Designing a nanobody against a Clostridium MmcQ/YjbR protein

The target was a predicted DNA-binding protein of the MmcQ/YjbR family from Clostridium.

Target sequence: MDLNEIKQYCHNKKGVSDKFPFDDETLTIKVGSRMFLLTNIRSSVLKISLKCEPLFSIDLRRDYKAVEPGYHLNKKHWNTVTVGEDVDDDKIKFLIDMSYDLAFKGLKKSEKLEILNDL

Starting nanobody, numbered sequentially rather than by an antibody scheme: QVQLVESGGGLVQAGGSLRLSCAASGFTFSLDPFAWFRRAPGKEREFVAAINASGSSTFYTDSVKGRFTISRDHAKNTVSLQMNSLRPEDTAVYYCATVLDESIEFYWGQGTRVTVSA

Predicted complex (target, then binder):
């Protein structure tokens, strides 16, 4: 998968928006008010930072060379994944899905209802 | 209150099959991802399989891929692990887990024991 395919996969989900809240090179993809994917759009190597449960993160970091502690993020709850290494596209999609689900879970009840009711 | 109850464990011969079930209650089932972990005797817990909130996407550790299938039933509030072609190294206590809130930490069931004999 490339950056455009990843962005499209994220935007097929409800409540998703793109922002550059920190600088002009860090793309942040959000559900409602919460981030679930970050990437540097100027890097020659595609790396995406995703929310993940800490115990699952331990196994991922052990088992996959591509999976590292999150850069400039809470390393307990974020991984940085290098795309195009030992994590295939189906696994990338799952990790994106988990990050989205975790970010959605952290939304205020009113935001959750607004997103779920969006027709 | 949140409850996860695993069932379906037991003793099986190598090459056999078991289906584990995780009954979930006390939260909005359809909004949460689920995972199965296992702990073998004398080893640390390890990840087995996970399924996203909608059930559209799954992730398997390499040693079980092609043999195990995770699934969920939103109507029954259950998550299942179909285990085929079982091997002695699959012997473990299997735990169902989910993330309940913004803490992003797994909430665990009590576990179900699976023993695979040669």
């Amino acid at each position: 998968m490339d950056l455009n395919e990843i962005k499209q996969y994220c935007h097929n989900k409800k409540g998703v928006s793109d922002k550059f809240p920190f600088d002009d090179e860090t793309l942040t993809i959000k559900v409602g008010s919460r981030m679930f994917l970050l990437t540097n759009i100027r890097s020659s190597v595609l790396k995406i930072s995703l929310k993940c449960e800490p115990l699952f993160s331990i196994d991922l970091r052990r088992d996959y060379k591509a999976v590292e502690p999150g850069y400039h993020l809470n390393k307990k709850h974020w991984n940085t994944v290098t795309v195009g290494e030992d994590v295939d596209d189906d696994k990338i999609k799952f990790l994106i899905d988990m990050s989205y689900d975790l970010a959605f879970k952290g939304l205020k009840k009113s935001e959750k209802l607004e997103i779920l009711n969006d027709l | 209150q949140v409850q996860l109850v695993e069932s379906g464990g037991g003793l099986v011969q190598a090459g056999g099959s078991l289906r584990l079930s995780c009954a979930a209650s006390g939260f909005t089932f359809s909004l949460d991802p689920f995972a199965w972990f296992r702990r073998a005797p004398g080893k640390e817990r390890e990840f087995v399989a996970a399924i996203n909130a909608s059930g559209s996407s799954t992730f398997y550790t390499d040693s079980v891929k092609g043999r195990f299938t995770i699934s969920r039933d939103h109507a029954k509030n259950t998550v299942s692990l179909q285990m085929n072609s079982l091997r002695p190294e699959d012997t473990a206590v299997y735990y169902c887990a989910t993330v309940l809130d913004e803490s992003i930490e797994f909430y665990w069931g009590q576990g179900t024991r699976v023993t695979v004999s040669a």

All structures and binding effects here were computed rather than measured, and they may be mistaken.

Round 1 tried P33L in the binder's CDR1, where proline only grazed target M98 and D101. Predicted binding strength was far higher than for the starting design. Leucine settled against target M98 and L102, although binder V99 lost contact with target E53. The longer hydrocarbon side chain probably filled out a hydrophobic patch on the target helix that proline could hardly reach. This variant became the incumbent, the design on which the next mutation was made.

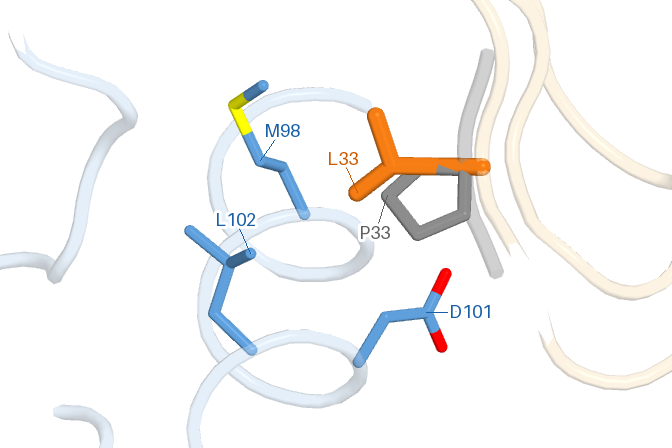
P33L beside target M98, D101 and L102, with the old side chain in gray, the new one in orange and target residues in blue. In every panel, a dashed line is a polar contact in that particular model; the discussion ignores those that don't recur across predictions.

Round 2 made A50L in CDR2, where alanine rested against target F94. The mutation greatly weakened predicted affinity. Leucine reached both F56 and F94 of the target, but binder L33 came away from target L102, and binder N52 fitted less closely against target D97. The extra bulk may have wedged neighboring contacts apart.

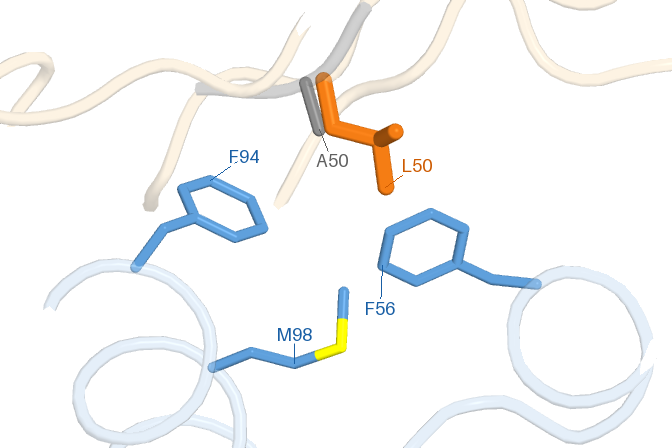
A50L with target F56, F94 and M98.

Round 3 tested S103H in CDR3, at a serine that lightly brushed target H77. In the computation, it appeared to compromise binding. Histidine found no lasting partner on the target, while binder I104 gained a contact with target E53. These small changes did not clearly explain the loss.

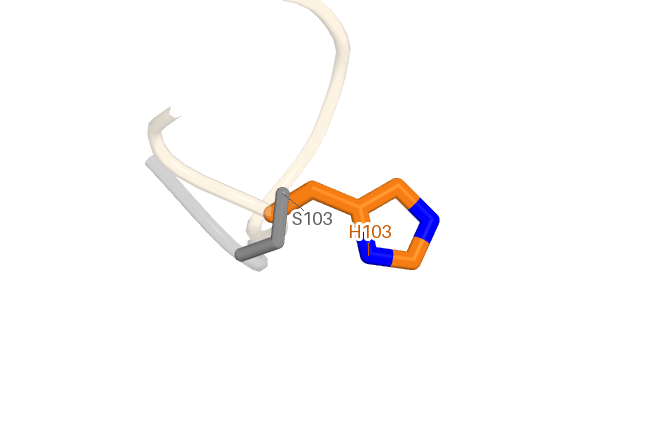
S103H, with no target residue near enough to be drawn.

Round 4 shortened a CDR3 acid with E105D. The glutamate lay against target P54 and formed a salt bridge with target K76. Swapped into the incumbent, aspartate severely impaired modelled binding. It kept the salt bridge but gave up P54 and sat close to target E53. Removing a methylene group likely cost some packing and left two negative charges uncomfortably near each other.

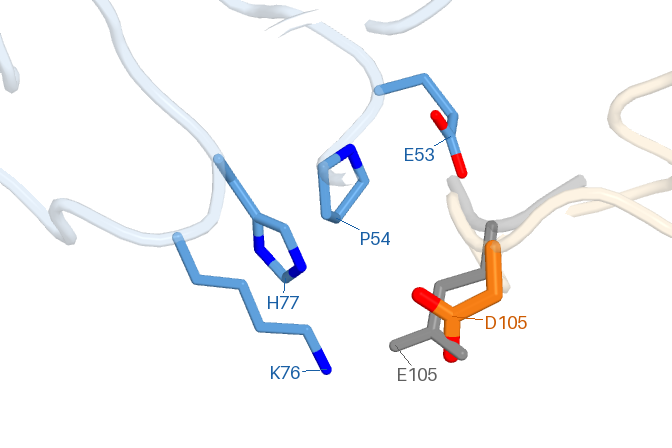
E105D with target E53, P54, K76 and H77.

Round 5 tried S57T in CDR2, where serine touched target F94 and hydrogen bonded to target D97. Predicted binding strength seemed level with the incumbent. Threonine preserved both interactions and fitted more closely against D97, while a hydrogen bond from binder D62 to target Y64 disappeared. The shared hydroxyl probably did the same job in both residues, and serine stayed.

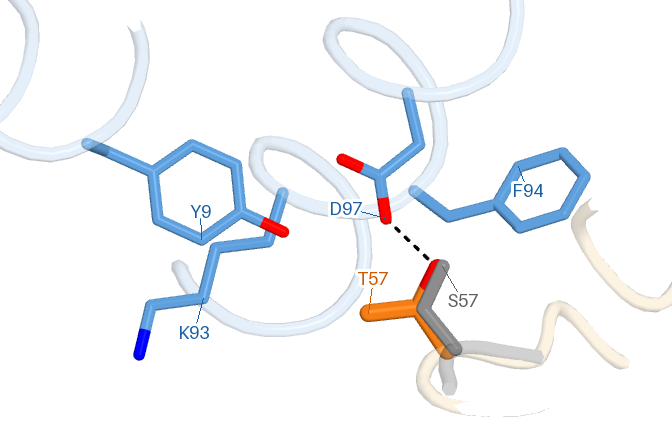
S57T with target Y9, K93, F94 and D97.

Round 6 introduced E102Y in CDR3, where glutamate made only glancing contact with target K105 and G106. The mutation improved predicted affinity and was carried forward. Tyrosine lay against G106, and its backbone hydrogen bonded to the backbone of K105. Binder D101 also gained salt bridges to target K105 and K112, and binder I104 reached target C52, though the bond between binder D62 and target Y64 was lost. The benefit may have come from better seating of the whole loop.

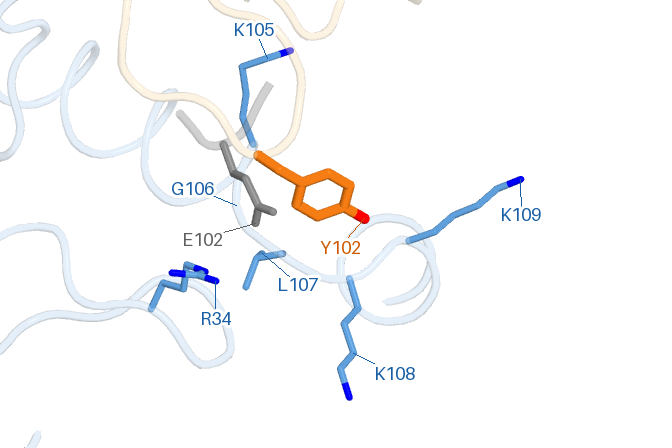
E102Y with target R34 and the stretch from K105 to K109.

Round 7 made D32S in CDR1, replacing an aspartate that formed a salt bridge with target K105. According to the prediction, this boosted binding, and it joined P33L and E102Y in the incumbent. Serine held the same lysine through a hydrogen bond. The contacts alone did not explain the gain, but a small neutral group costs less to strip of water than a carboxylate, which may have outweighed the lost attraction.

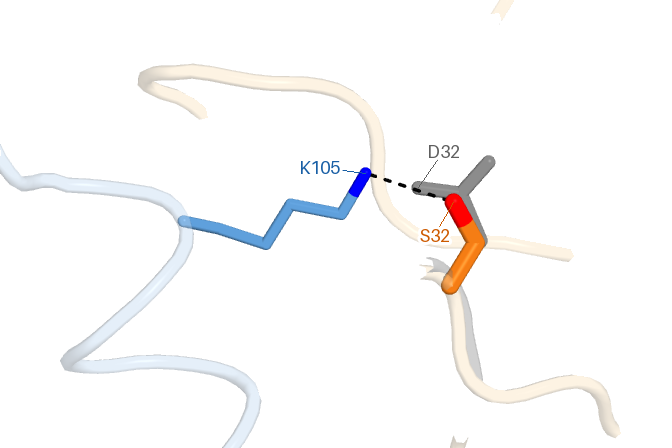
D32S with target K105.

Round 8 stayed at that position with S32Y, exchanging the serine that hydrogen bonded to target K105. Placed in the incumbent, tyrosine sharply impaired computed binding. Its ring leaned on K105, and the backbone of binder L31 picked up a hydrogen bond to that lysine. However, L31 left target F104 and L116, and binder L33 left target L102. Accommodating the ring apparently pulled CDR1 off its hydrophobic footholds.

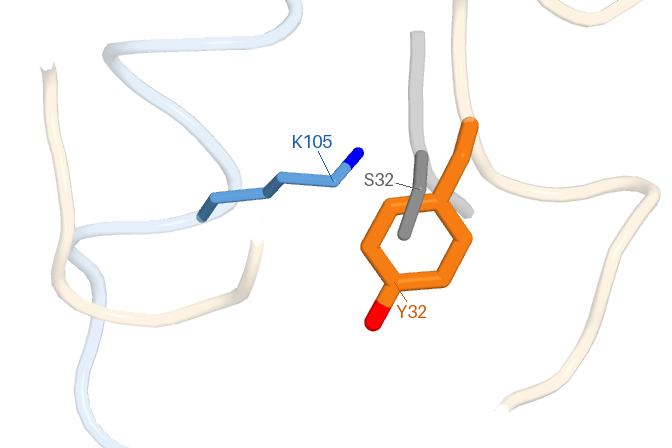
S32Y with target K105.

Round 9 tested N52Y in CDR2, where asparagine sat against target D97 and hydrogen bonded to it. Predicted binding strength was far lower than for the incumbent. Tyrosine spread across target F94, D97 and D101 without that bond. In CDR1, binder F29 and L33 gained contacts, but L31, S32 and L33 lost their links to target L116, K105 and L102, respectively. The ring probably both removed a well-placed polar interaction and disturbed the adjacent loop.

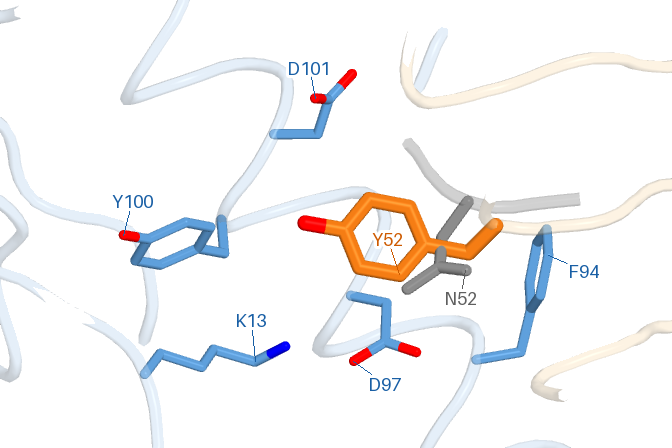
N52Y with target K13, F94, D97, Y100 and D101.

Round 10 tried F106R in CDR3. The phenylalanine rested on target E53 and hydrogen bonded to it through the binder backbone. The mutation weakened predicted affinity by a wide margin. Despite its opposite charge, arginine made no stable contact with E53 or any other target residue. The nanobody shifted, breaking the contacts of binder L31 and S32, which suggested that phenylalanine helped set the overall docking position.

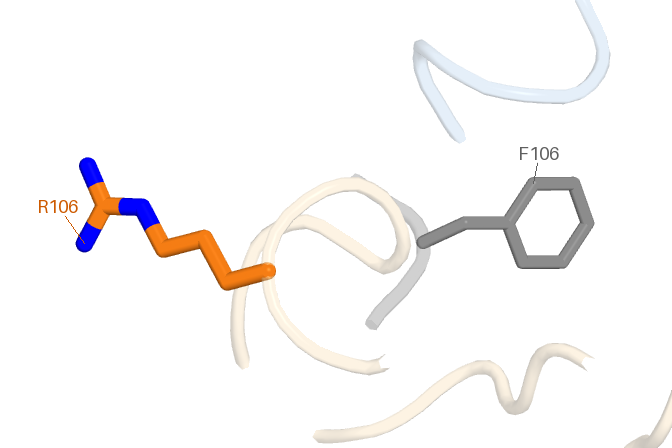
F106R, with the old binder laid onto the new pose and no target residue near enough to be drawn.

Round 11 made S57R, at the CDR2 serine that touched target F94 and hydrogen bonded to target D97. In the model, it appeared to compromise binding. Arginine formed salt bridges with target D90 and D97 and a hydrogen bond with target Y9, but also pressed against the positively charged target K93. Binder L31, L33 and N52 each lost some packing. Repulsion and a looser fit elsewhere may have outweighed the attractive new bonds.

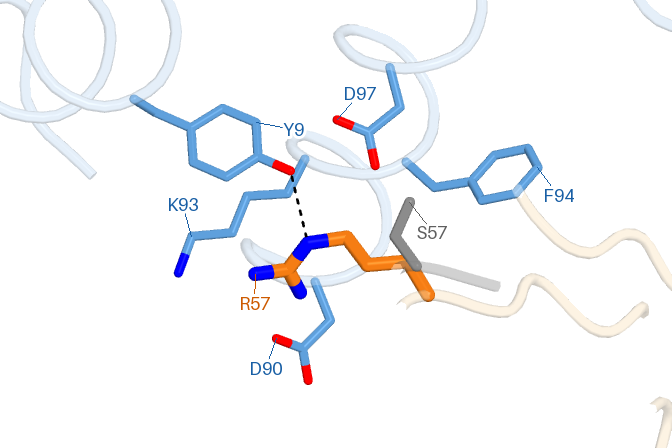
S57R with target Y9, D90, K93, F94 and D97.

Round 12 introduced F106P, again replacing the phenylalanine whose backbone bonded to target E53. Swapped into the incumbent, proline heavily impaired predicted binding. It touched target L55 instead of E53, and the binder moved, bringing its Y102 against target H77 and L102 while its L31 and S32 lost their partners. Proline has no backbone NH to donate, but arginine has one and also lost the bond, so the missing aromatic ring was the likelier common cause.

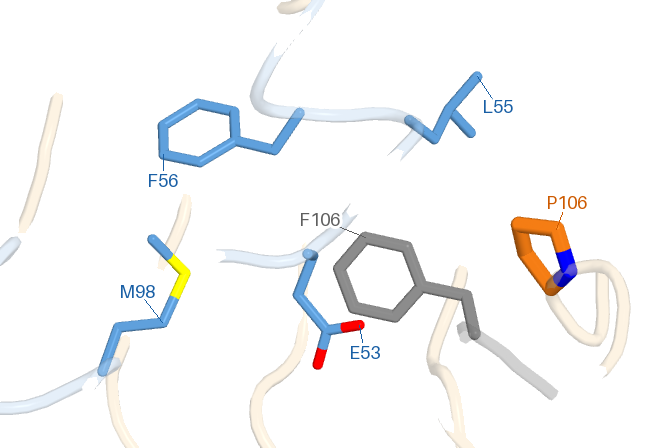
F106P with target E53, L55, F56 and M98.

Round 13 tested I104T in CDR3, where isoleucine nestled among target C52, H77 and L102. Computed binding strength was about level with the incumbent, which kept isoleucine. Threonine contacted only H77 but added a hydrogen bond to it. That polar interaction plausibly made up for the lost hydrophobic contact.

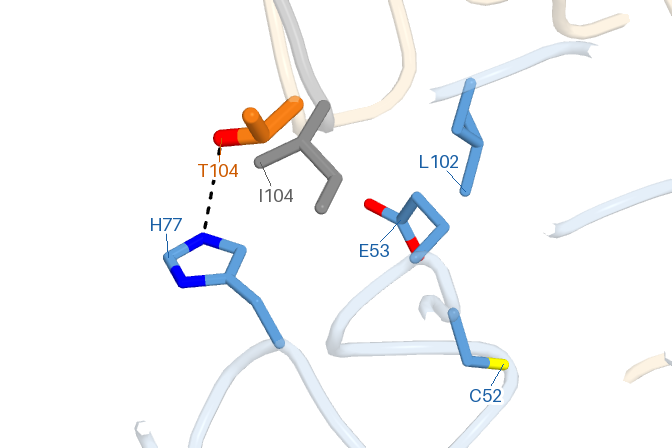
I104T with target C52, E53, H77 and L102.

Round 14 tried L33Y, at the CDR1 leucine lying against target M98 and L102. The mutation greatly weakened modelled affinity. Tyrosine kept M98 but traded L102 for target F94. The backbone of binder L31 gained a bond to target K105, while binder I104 lost target C52. A long, flat ring with a polar tip probably could not follow the surface that leucine fitted.

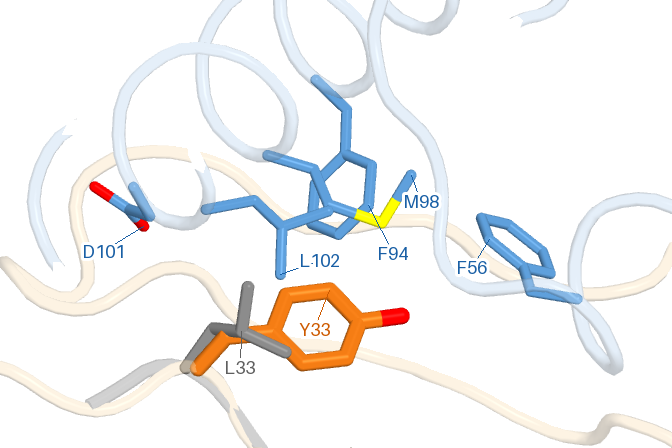
L33Y with target F56, F94, M98, D101 and L102.

Round 15 made L33W, replacing the same leucine beside target M98 and L102. By the prediction, it severely compromised binding. Tryptophan touched target E53, M98 and D101, but not L102. Binder A53 and S57 lost their hydrogen bonds to target D101 and D97, and binder L31 left target F104. Together with proline and tyrosine, this pointed to a site best filled by a medium-sized aliphatic side chain.

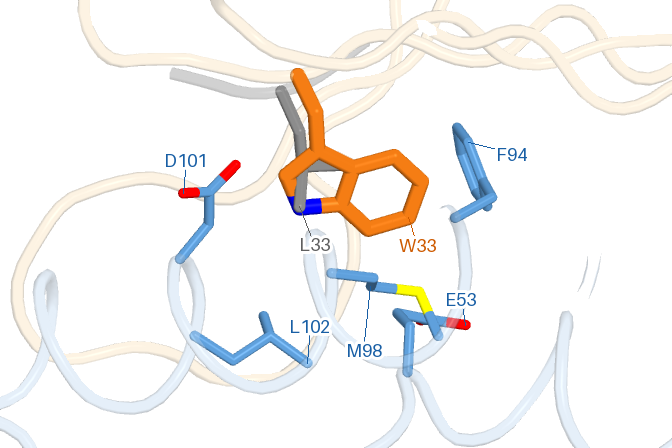
L33W with target E53, F94, M98, D101 and L102.

Round 16 introduced Y102Q in CDR3, where tyrosine lay on target G106 and shared a backbone hydrogen bond with target K105. Placed in the incumbent, glutamine did not appreciably alter predicted binding, and tyrosine stayed. Glutamine preserved both interactions and added hydrogen bonds to the target backbone at K105 and L107. The earlier gain over glutamate therefore probably depended more on the backbone pairing, which both neutral residues supported, than on an aromatic ring.

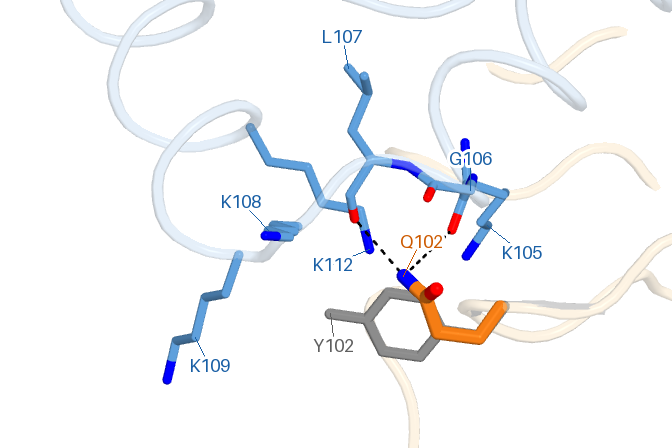
Y102Q with target K105 through K109 and K112.

Round 17 tested N52R, at the CDR2 asparagine hydrogen bonded to target D97. Predicted binding strength fell far below that of the incumbent. The variant could not be placed reliably on the target, so its contacts offered no explanation. As with tyrosine, the side chain may simply have been too large, even with a charge that complemented D97.

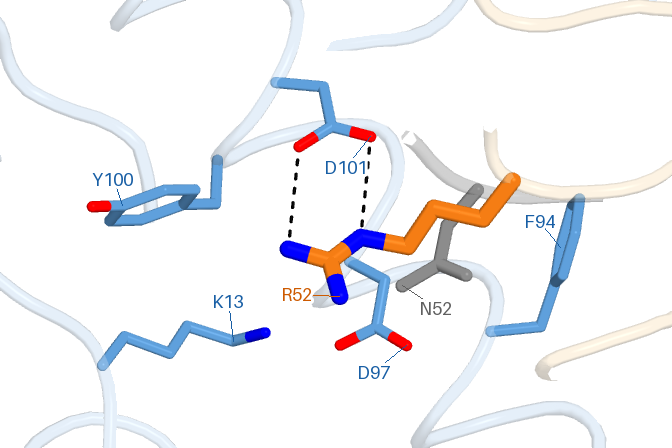
N52R with target K13, F94, D97, Y100 and D101.

Round 18 tried I104L, at the CDR3 isoleucine touching target C52, H77 and L102. The mutation left predicted affinity essentially as it was and was not adopted. Leucine retained H77 and L102 and let go of C52. Threonine had also given up C52 without a clear penalty, so that contact seemed dispensable.

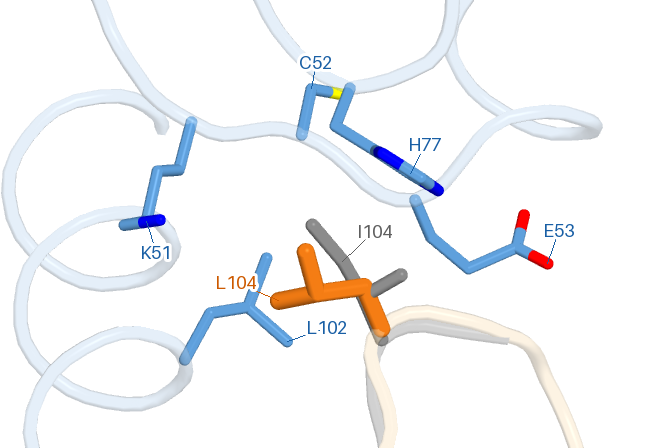
I104L with target K51, C52, E53, H77 and L102.

Round 19 made L100F in CDR3, where leucine just skimmed target K105. In the computation, it appeared to compromise binding. Phenylalanine made equally faint contact, but binder D101 lost its salt bridges to target K105 and K112, and binder framework residue F37 parted from target F56. The ring likely acted indirectly, by changing how the loop sat.

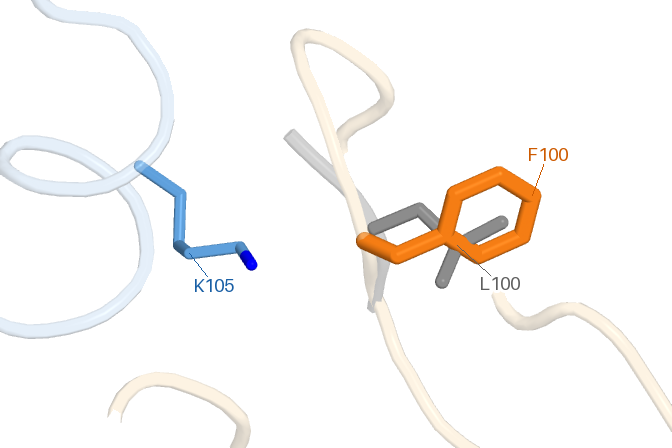
L100F with target K105.

The best design overall was the incumbent from round 7, carrying P33L, E102Y and D32S. It was predicted to bind far better than the starting nanobody, with a confidently modelled interface.

Final sequence: QVQLVESGGGLVQAGGSLRLSCAASGFTFSLSLFAWFRRAPGKEREFVAAINASGSSTFYTDSVKGRFTISRDHAKNTVSLQMNSLRPEDTAVYYCATVLDYSIEFYWGQGTRVTVSA

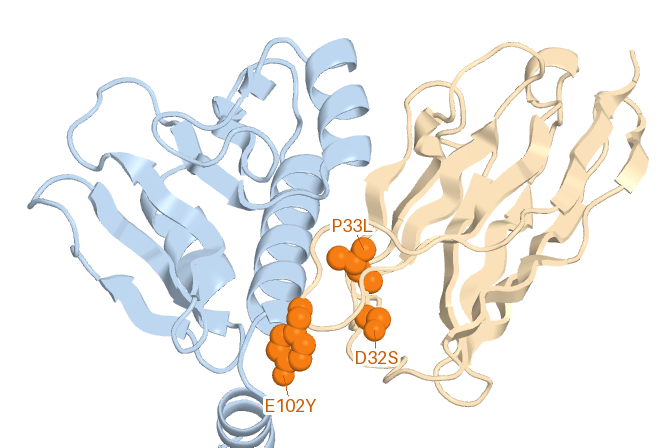
The whole final complex, with the target in pale blue, the binder in pale orange and the side chains changed by D32S, P33L and E102Y as orange spheres.

The predictions favored a binder that covered the target's helical face from F94 to K105 with closely fitting side chains. In CDR1, that meant leucine at 33 against target M98 and L102, a small neutral serine at 32 for target K105, and L31 left in reach of target F104 and L116. In CDR2, it meant alanine at 50 beside target F94, with asparagine at 52 and serine or threonine at 57 to hydrogen bond to target D97. Binder F37, F47, F59 and W108 provided aromatic cover around target L55, F56 and F94, though none of them was varied.

In CDR3, the predictions favored leucine at 100, an undisturbed D101 paired with target K105 and K112, and tyrosine or glutamine at 102 for backbone pairing with target K105. Position 104 accepted isoleucine, leucine or threonine. Position 105 preferred the full length of glutamate, which reached target K76 while avoiding target E53, and 106 preferred phenylalanine against E53. The changes to avoid were bulkier residues at binder positions 32, 50 and 52, aromatics at 33 and 100, arginine at 57, histidine at 103, aspartate at 105, and arginine or proline at 106. Extra local contacts were generally not worth having when they loosened the fit of CDR1.